# Exploring a nanobody's interface with a SinR family protein

The target is a bacterial SinR family protein: MTVYLVSYDLNTPGQKHQKLLEAIKKYPGWARISESCYAIKTNSTVQAVYDALAAIIDRNDQLYIITVSKPWTGFGPKEVNEWLDSNL

The starting nanobody, numbered sequentially along its chain: EVQLVESGGGLVQPGGSLRLSCAASGFTFSEYEMSWVRQAPGKGLEWVSYISYSGRITNYADSVKGRFTISRDNSKNTLYLQMNSLRAEDTASYYCARYALVGALYDVWGQGTLVTVSS

Modelled complex:
């Protein structure tokens, strides 16, 4: 499986934000990095991930899907740090 | 232990208002996004509203938008739902739910508080 960062910026969140969160959290692995950035772990390609999530948002929203791996560093909740250690 | 406890439900007439509270304990409340989710008698769960961990981002189901307001006070470890212009269709048990940081969508639920909107 590959780990991607999913970074987004929604101009008018509303119900599409809830739908986006639900879609992200259906992937086999995920962790919240920030209010607008998630890590996901999946067998899907980067393009397949983009196509699935882009269908939820509007043309004026931003969406980036970026492959990530170790090494990593940062500061945040212990549960997220452990997820990154285990999955990257 | 991690707990969410809702209060503020009751019987109210159509057009009335109620304020629900959700008291959080046993975890760092300010790290977690929260939602209100409701279940009408004999029906499935319906997402009502979302608030980000900072409180900066709020979202609503179309059925409640303009009538309900979600808020949080991170210094008091409390989530709120202000419900105005209540309708019979709003009759449900209302649950506060904590978004997981990893894995599941929600990982902690309250026991719920019943709101009945009736003439």
């Amino acid at each position: 499986m590959t780990v991607y960062l999913v970074s987004y910026d929604l101009n008018t969140p509303g119900q599409k934000h809830q739908k986006l969160l639900e879609a992200i959290k259906k992937y086999p692995g995920w962790a919240r990095i920030s209010e607008s950035c998630y890590a996901i772990k999946t067998n899907s390609t980067v393009q397949a991930v983009y196509d699935a999530l882009a269908a939820i948002i509007d043309r004026n929203d931003q969406l980036y899907i970026i492959t990530v791996s170790k090494p990593w560093t940062g500061f945040g909740p212990k549960e997220v740090n452990e997820w990154l250690d285990s999955n990257l | 232990e991690v707990q969410l406890v809702e209060s503020g439900g009751g019987l109210v007439q159509p057009g009335g208002s109620l304020r629900l509270s959700c008291a959080a304990s046993g975890f760092t409340f300010s790290e977690y996004e929260m939602s209100w989710v409701r279940q009408a008698p004999g029906k499935g769960l319906e997402w009502v509203s979302y608030i980000s961990y900072s409180g900066r981002i709020t979202n609503y189901a179309d059925s409640v938008k303009g009538r309900f307001t979600i808020s949080r006070d991170n210094s008091k470890n409390t989530l709120y739902l202000q419900m105005n212009s209540l309708r019979a269709e709003d009759t449900a048990s209302y649950y506060c739910a904590r978004y997981a940081l990893v894995g599941a969508l929600y990982d902690v639920w309250g026991q719920g508080t019943l709101v009945t909107v009736s003439s």

All structures and shifts in binding described here are computed, and none has been confirmed by measurement.

## 1. V102I+G103D

How does V102I+G103D, in the binder's CDR3, affect affinity for the target?

Prediction: Affinity increases over the starting design.

Binder I102 keeps valine's packing against target A31 and W83 and also reaches V80. Glycine offers target W30 only backbone bonding, whereas aspartate adds side-chain hydrogen bonds to the W30 backbone and to W83. Either change could be responsible. Both carry forward into the reference, the best design so far.

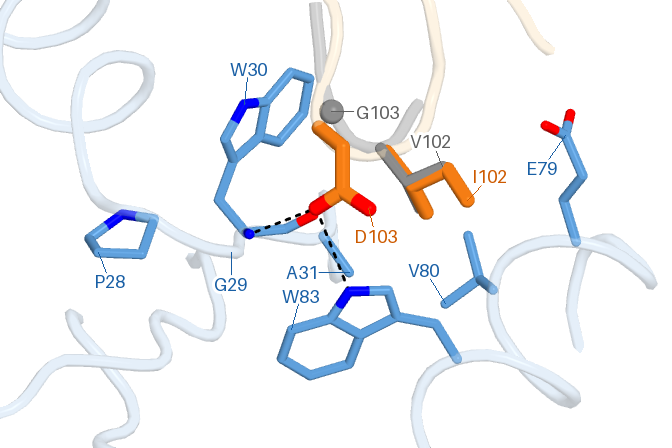
V102I+G103D near target W30, A31, V80 and W83, with old side chains gray, new ones orange and target residues blue. Here and below, any dashes link polar atoms that lie close in one sampled model; the text goes by what most predictions agree on, which may be fewer bonds.

## 2. Y50L+A100V

Does Y50L+A100V cost us anything in binding?

Prediction: Yes, a great deal.

In the reference, CDR2's Y50 rests against target H17 and L21, while CDR3's A100 grazes target W30. The variant cannot be placed reliably, so its contacts offer no explanation. The reference stands.

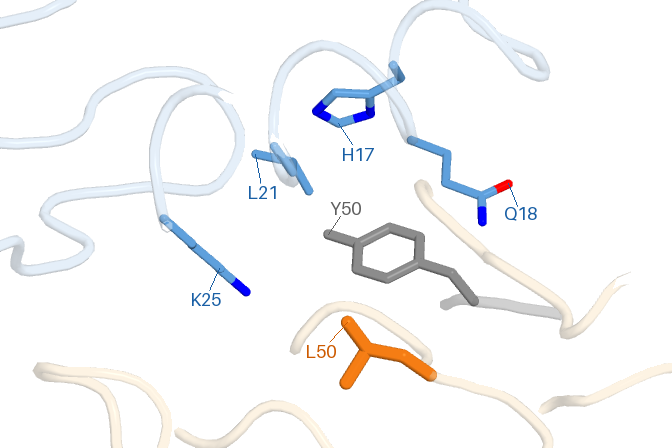
Y50L with target H17, Q18, L21 and K25.

## 3. E31I+E33D

Does E31I+E33D, in CDR1, improve binding?

Prediction: Yes, greatly.

Binder I31 keeps the backbone hydrogen bond to target R32 and adds nonpolar contact with P77. The shorter acid at binder position 33 retains the salt bridge to target R32 but gives up links to K25 and Y38. Extra packing or a better-fitting charge pair may explain the gain. Both changes join the reference.

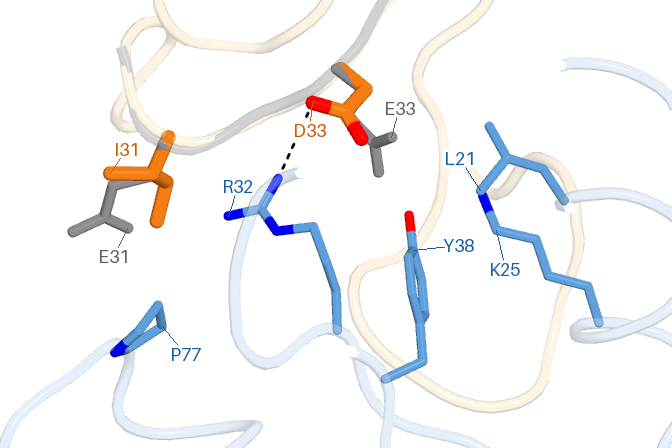
E31I+E33D with target K25, R32, Y38 and P77.

## 4. Y53R+I57H

If the binder carried Y53R+I57H in CDR2, would binding get stronger?

Prediction: No, it would weaken sharply.

Binder Y53 normally lies against target R32 and E35, and binder I57 against target H17 and E35. With no dependable model of the new complex, the cause stays open. Neither change is kept.

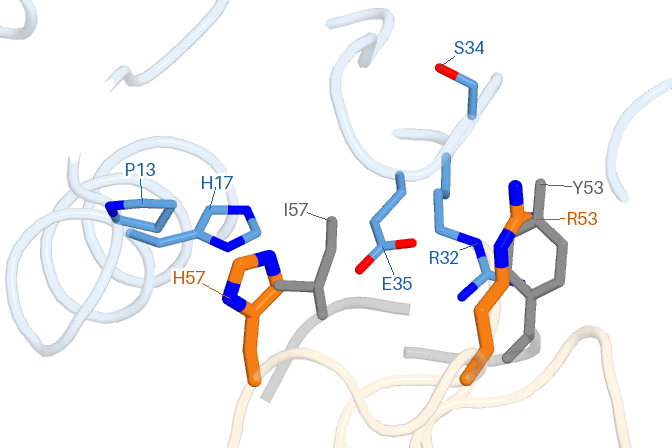
Y53R+I57H with target H17, R32 and E35.

## 5. I102K

If I102K were made in CDR3, would you call the result a stronger or weaker binder?

Prediction: Neither; it is comparable to the reference.

Lysine loses contact with target V80 but still meets A31 and W83, perhaps because its hydrocarbon stem can stand in for isoleucine. The reference keeps I102.

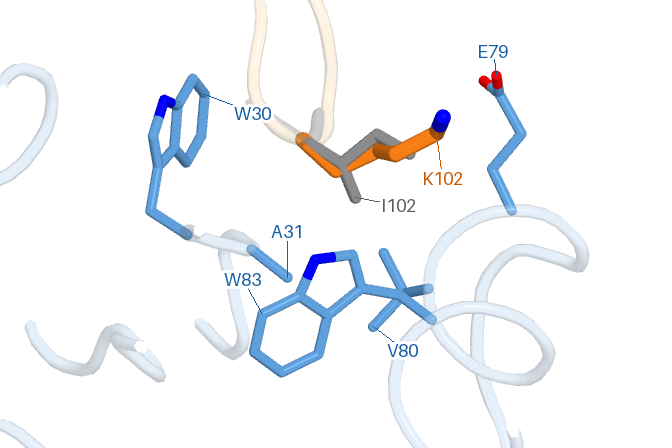
I102K with target A31, V80 and W83.

## 6. Y50N

What effect does Y50N have on affinity?

Prediction: Affinity decreases.

Asparagine forms a hydrogen bond to target Q18 but gives up tyrosine's packing against H17 and L21. A small polar group seems a poor exchange for a ring covering this helix, and binder Y50 stays.

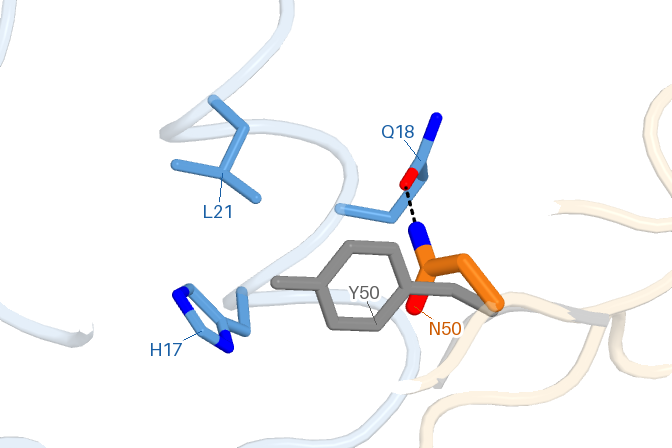
Y50N with target H17, Q18 and L21.

## 7. Y50E+S52N

Does Y50E+S52N, in CDR2, cost us any binding?

Prediction: Yes, the loss is large.

Binder E50 only brushes target Q18 instead of covering H17 and L21. Binder N52 loses serine's hydrogen bond to target E35, and binder S54 lets go of E35 too. Both disrupted patches may contribute, and the variant is dropped.

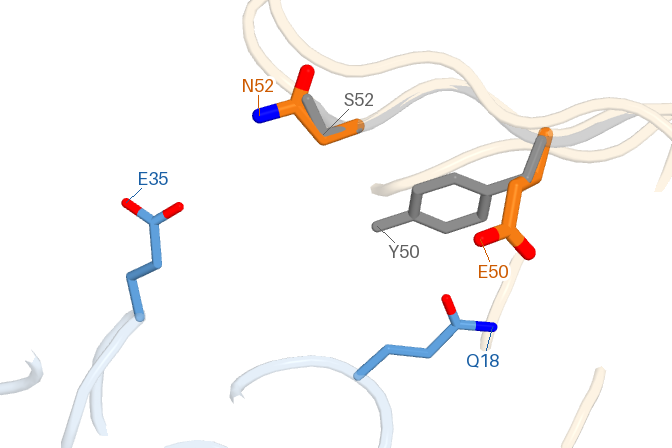
Y50E+S52N near target Q18 and E35, with the old binder overlaid on the new pose.

## 8. I102V+A104S

Does I102V+A104S, in CDR3, improve binding?

Prediction: Yes.

The local contacts do not explain why. The restored valine meets target A31, V80 and W83 as isoleucine does, and serine, like alanine, skims target W30. Elsewhere, binder N59 trades target G14 for Q18. Both changes enter the reference, with neither singled out.

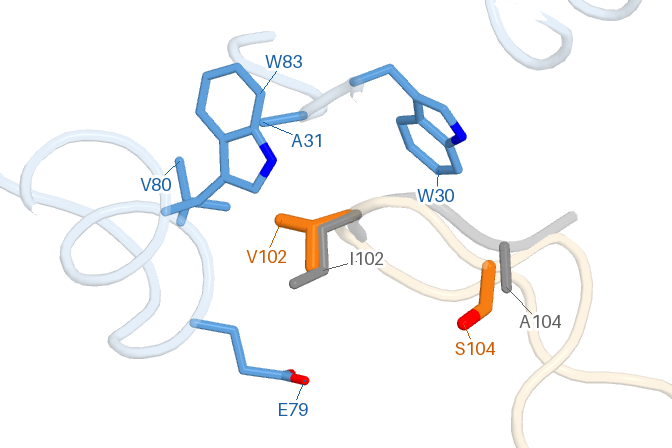
I102V+A104S with target W30, A31, V80 and W83.

## 9. D103G

If the binder carried D103G, would binding get stronger?

Prediction: No, it would become much weaker.

Glycine preserves the bonds from the binder's backbone to target W30, but the side-chain bonds to the W30 backbone and W83 vanish. This reversal isolates aspartate's contribution and suggests that those bonds anchor CDR3. Binder D103 stays.

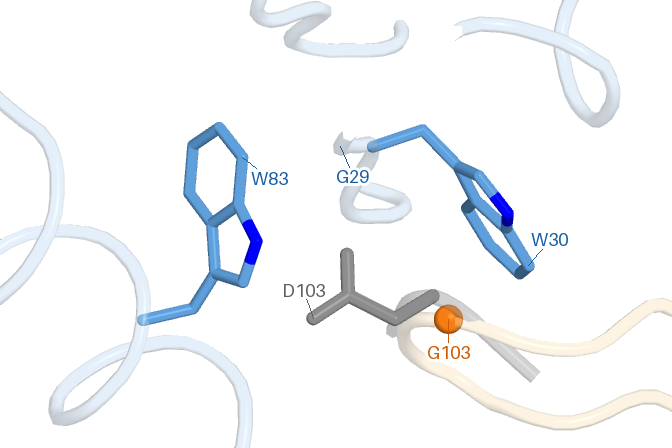
D103G with target G29, W30 and W83.

## 10. D33T+L105V

Would D33T+L105V, spanning CDR1 and CDR3, make a stronger or weaker binder?

Prediction: Much weaker.

Neutral threonine cannot maintain the salt bridge to target R32, and valine loses leucine's light contact with target K25. Binder Y50 also comes away from target H17 and L21. The lost charge pair is a plausible cause, though not isolated here. The reference is unchanged.

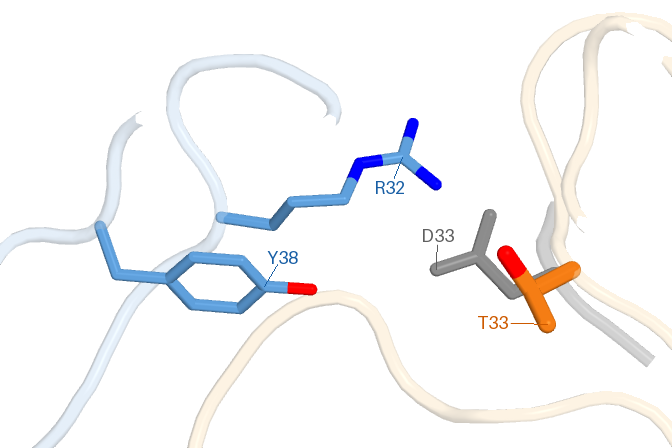
D33T with target R32 and Y38.

## 11. D33M

How does D33M affect affinity?

Prediction: Affinity falls steeply.

No trustworthy pose emerges, but methionine has no charge to pair with target R32. Together with the threonine variant, this suggests that the binder needs an acid here. Aspartate remains.

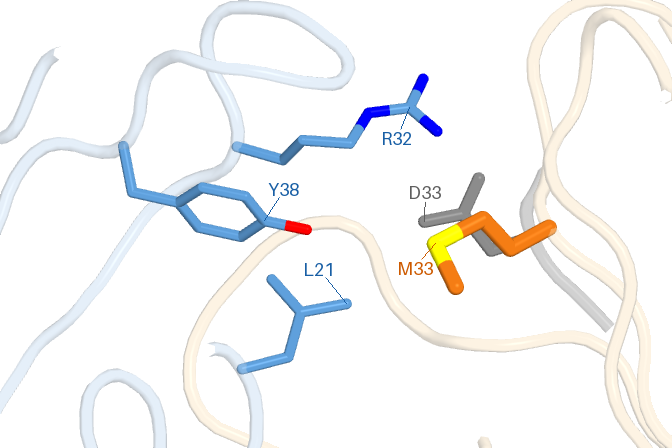
D33M with target L21, R32 and Y38.

## 12. D103R

Does D103R cost us anything in binding?

Prediction: Yes, the cost is heavy.

Arginine retains only a bond from its backbone to target W30. Its long side chain donates hydrogen bonds, so it probably cannot replace aspartate as an acceptor for target W83 and the W30 backbone. The change is discarded.

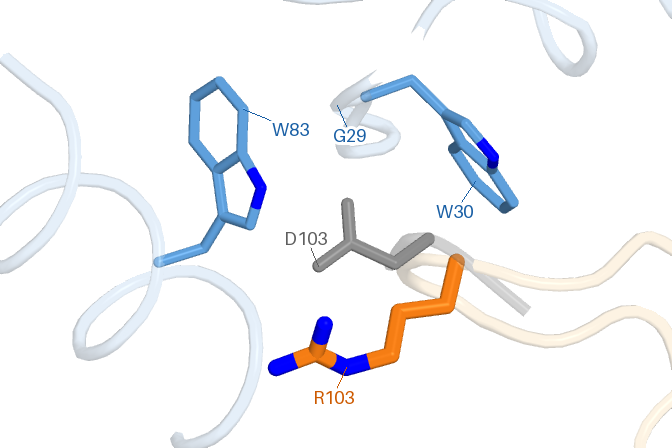
D103R with target G29, W30 and W83.

## 13. D103P

Does D103P improve binding?

Prediction: No, it makes binding far worse.

Proline leans against target W30 but makes none of aspartate's hydrogen bonds to W30 or W83. Lacking both a backbone NH and a polar side chain, it appears ill suited to this target strand. The reference again keeps aspartate.

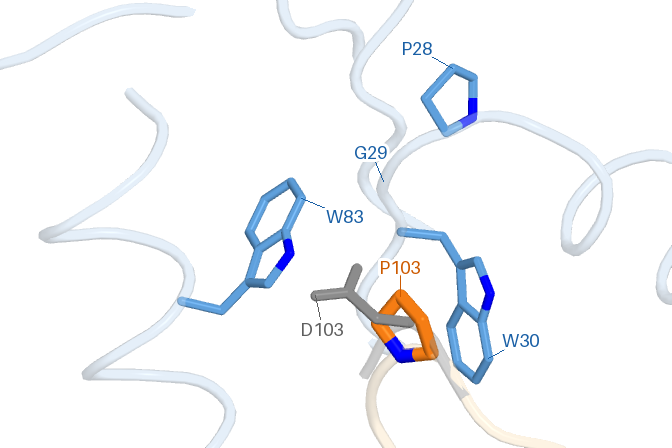
D103P with target P28, G29, W30 and W83.

## 14. Y53R

If the binder carried Y53R alone, would binding get stronger?

Prediction: No, it would weaken greatly.

Tyrosine lies against target R32 and E35. Arginine gains a salt bridge to E35 but puts positive charge beside R32, while binder W47 and Y50 lose their packing against the target helix. Repulsion and lost packing plausibly outweigh the bridge, and tyrosine stays.

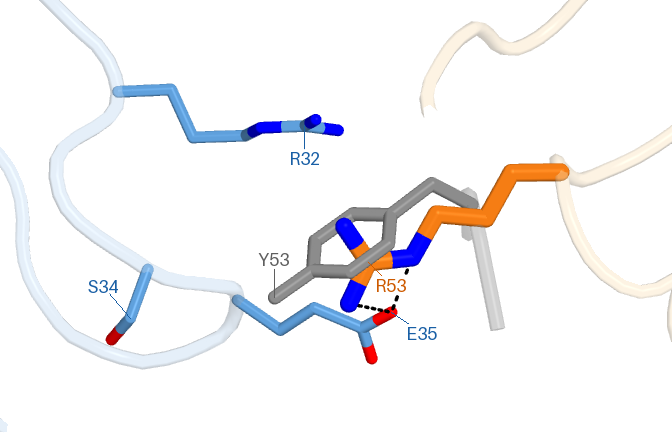
Y53R with target R32, S34 and E35.

## 15. Y50K+S52V

With Y50K+S52V, would you call the binder stronger or weaker?

Prediction: Far weaker.

Lysine leaves target H17 and hardly reaches L21. Valine still touches target E35 but has no hydroxyl to bond with it, and binder N59 loses its hydrogen bonds to target H17 and Q18. Either change could be to blame, and neither is kept.

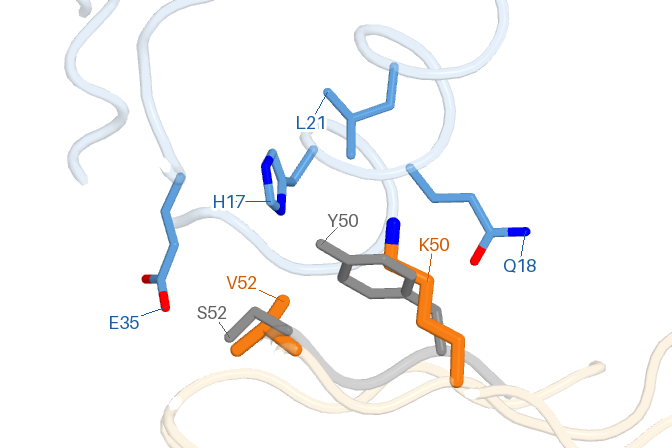
Y50K+S52V with target H17, Q18, L21 and E35.

## 16. Y99D

What effect does Y99D, in CDR3, have on affinity?

Prediction: Affinity increases.

Tyrosine makes only glancing contact with target Q18 and K25, whereas aspartate forms a salt bridge with K25. Trading an underused ring for a complementary charge likely explains the gain. This variant becomes the reference.

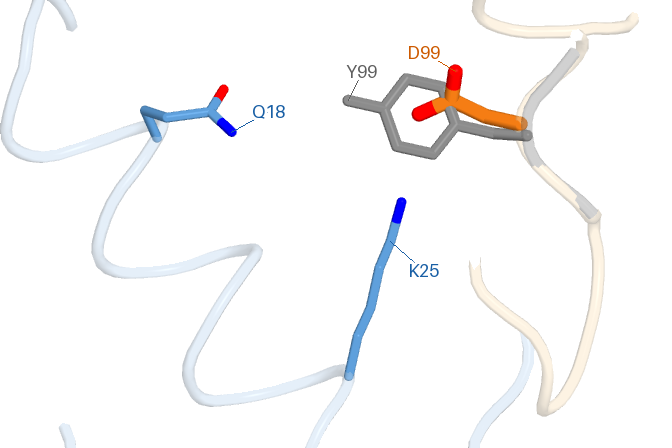
Y99D with target Q18 and K25.

## 17. Y50K+L101V

Does Y50K+L101V cost us any binding?

Prediction: Yes, binding drops substantially.

Lysine replaces packing against target H17 and L21 with a potentially repulsive approach to K25. In CDR3, V101 keeps leucine's backbone bond to target R32 and contact with V80, but touches E79 instead of P77. Position 50 is suspect given the earlier variants, although the changes cannot be separated. The reference stands.

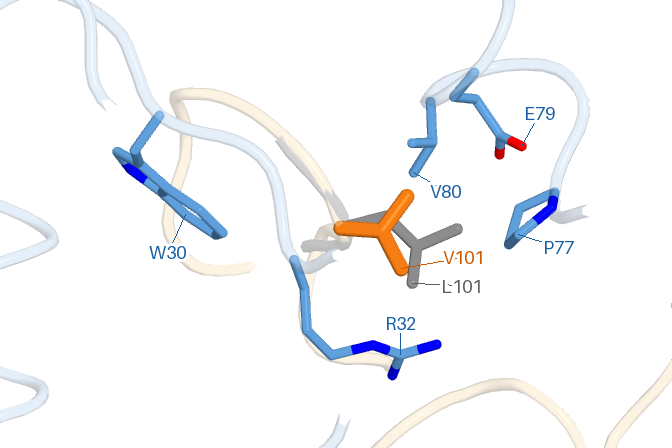
L101V with target R32, P77, E79 and V80.

## What this target wants from a binder

The best design carries E31I+E33D+Y99D+G103D+A104S and is predicted to bind far better than the start: EVQLVESGGGLVQPGGSLRLSCAASGFTFSIYDMSWVRQAPGKGLEWVSYISYSGRITNYADSVKGRFTISRDNSKNTLYLQMNSLRAEDTASYYCARDALVDSLYDVWGQGTLVTVSS

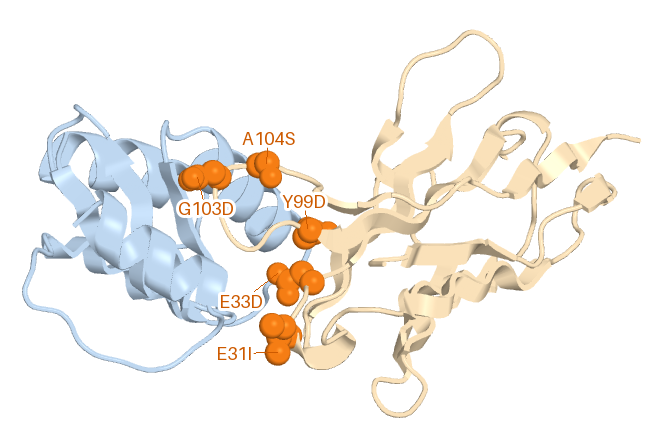
The final complex, with the target pale blue, the binder pale orange and side chains that differ from the start as orange spheres.

The predictions favor aspartate at three binder positions: 33 to pair with target R32, 99 to pair with target K25, and 103 to hydrogen-bond with target W30 and W83. They also favor keeping the binder's aromatic Y50 against target H17 and L21, and its Y53 against target R32 and E35.

With less direct support, they favor the binder's small hydroxyl-bearing S52 and S54 beside target E35, and its nonpolar I31, L101 and V102 across target A31, P77, V80 and W83. Binder position 102 appears tolerant, and S104 has no demonstrated benefit of its own.

The predictions argue against removing the acid at binder position 33 or 103, exchanging the ring at 50 for a small polar or charged group, and placing arginine at 53 beside target R32.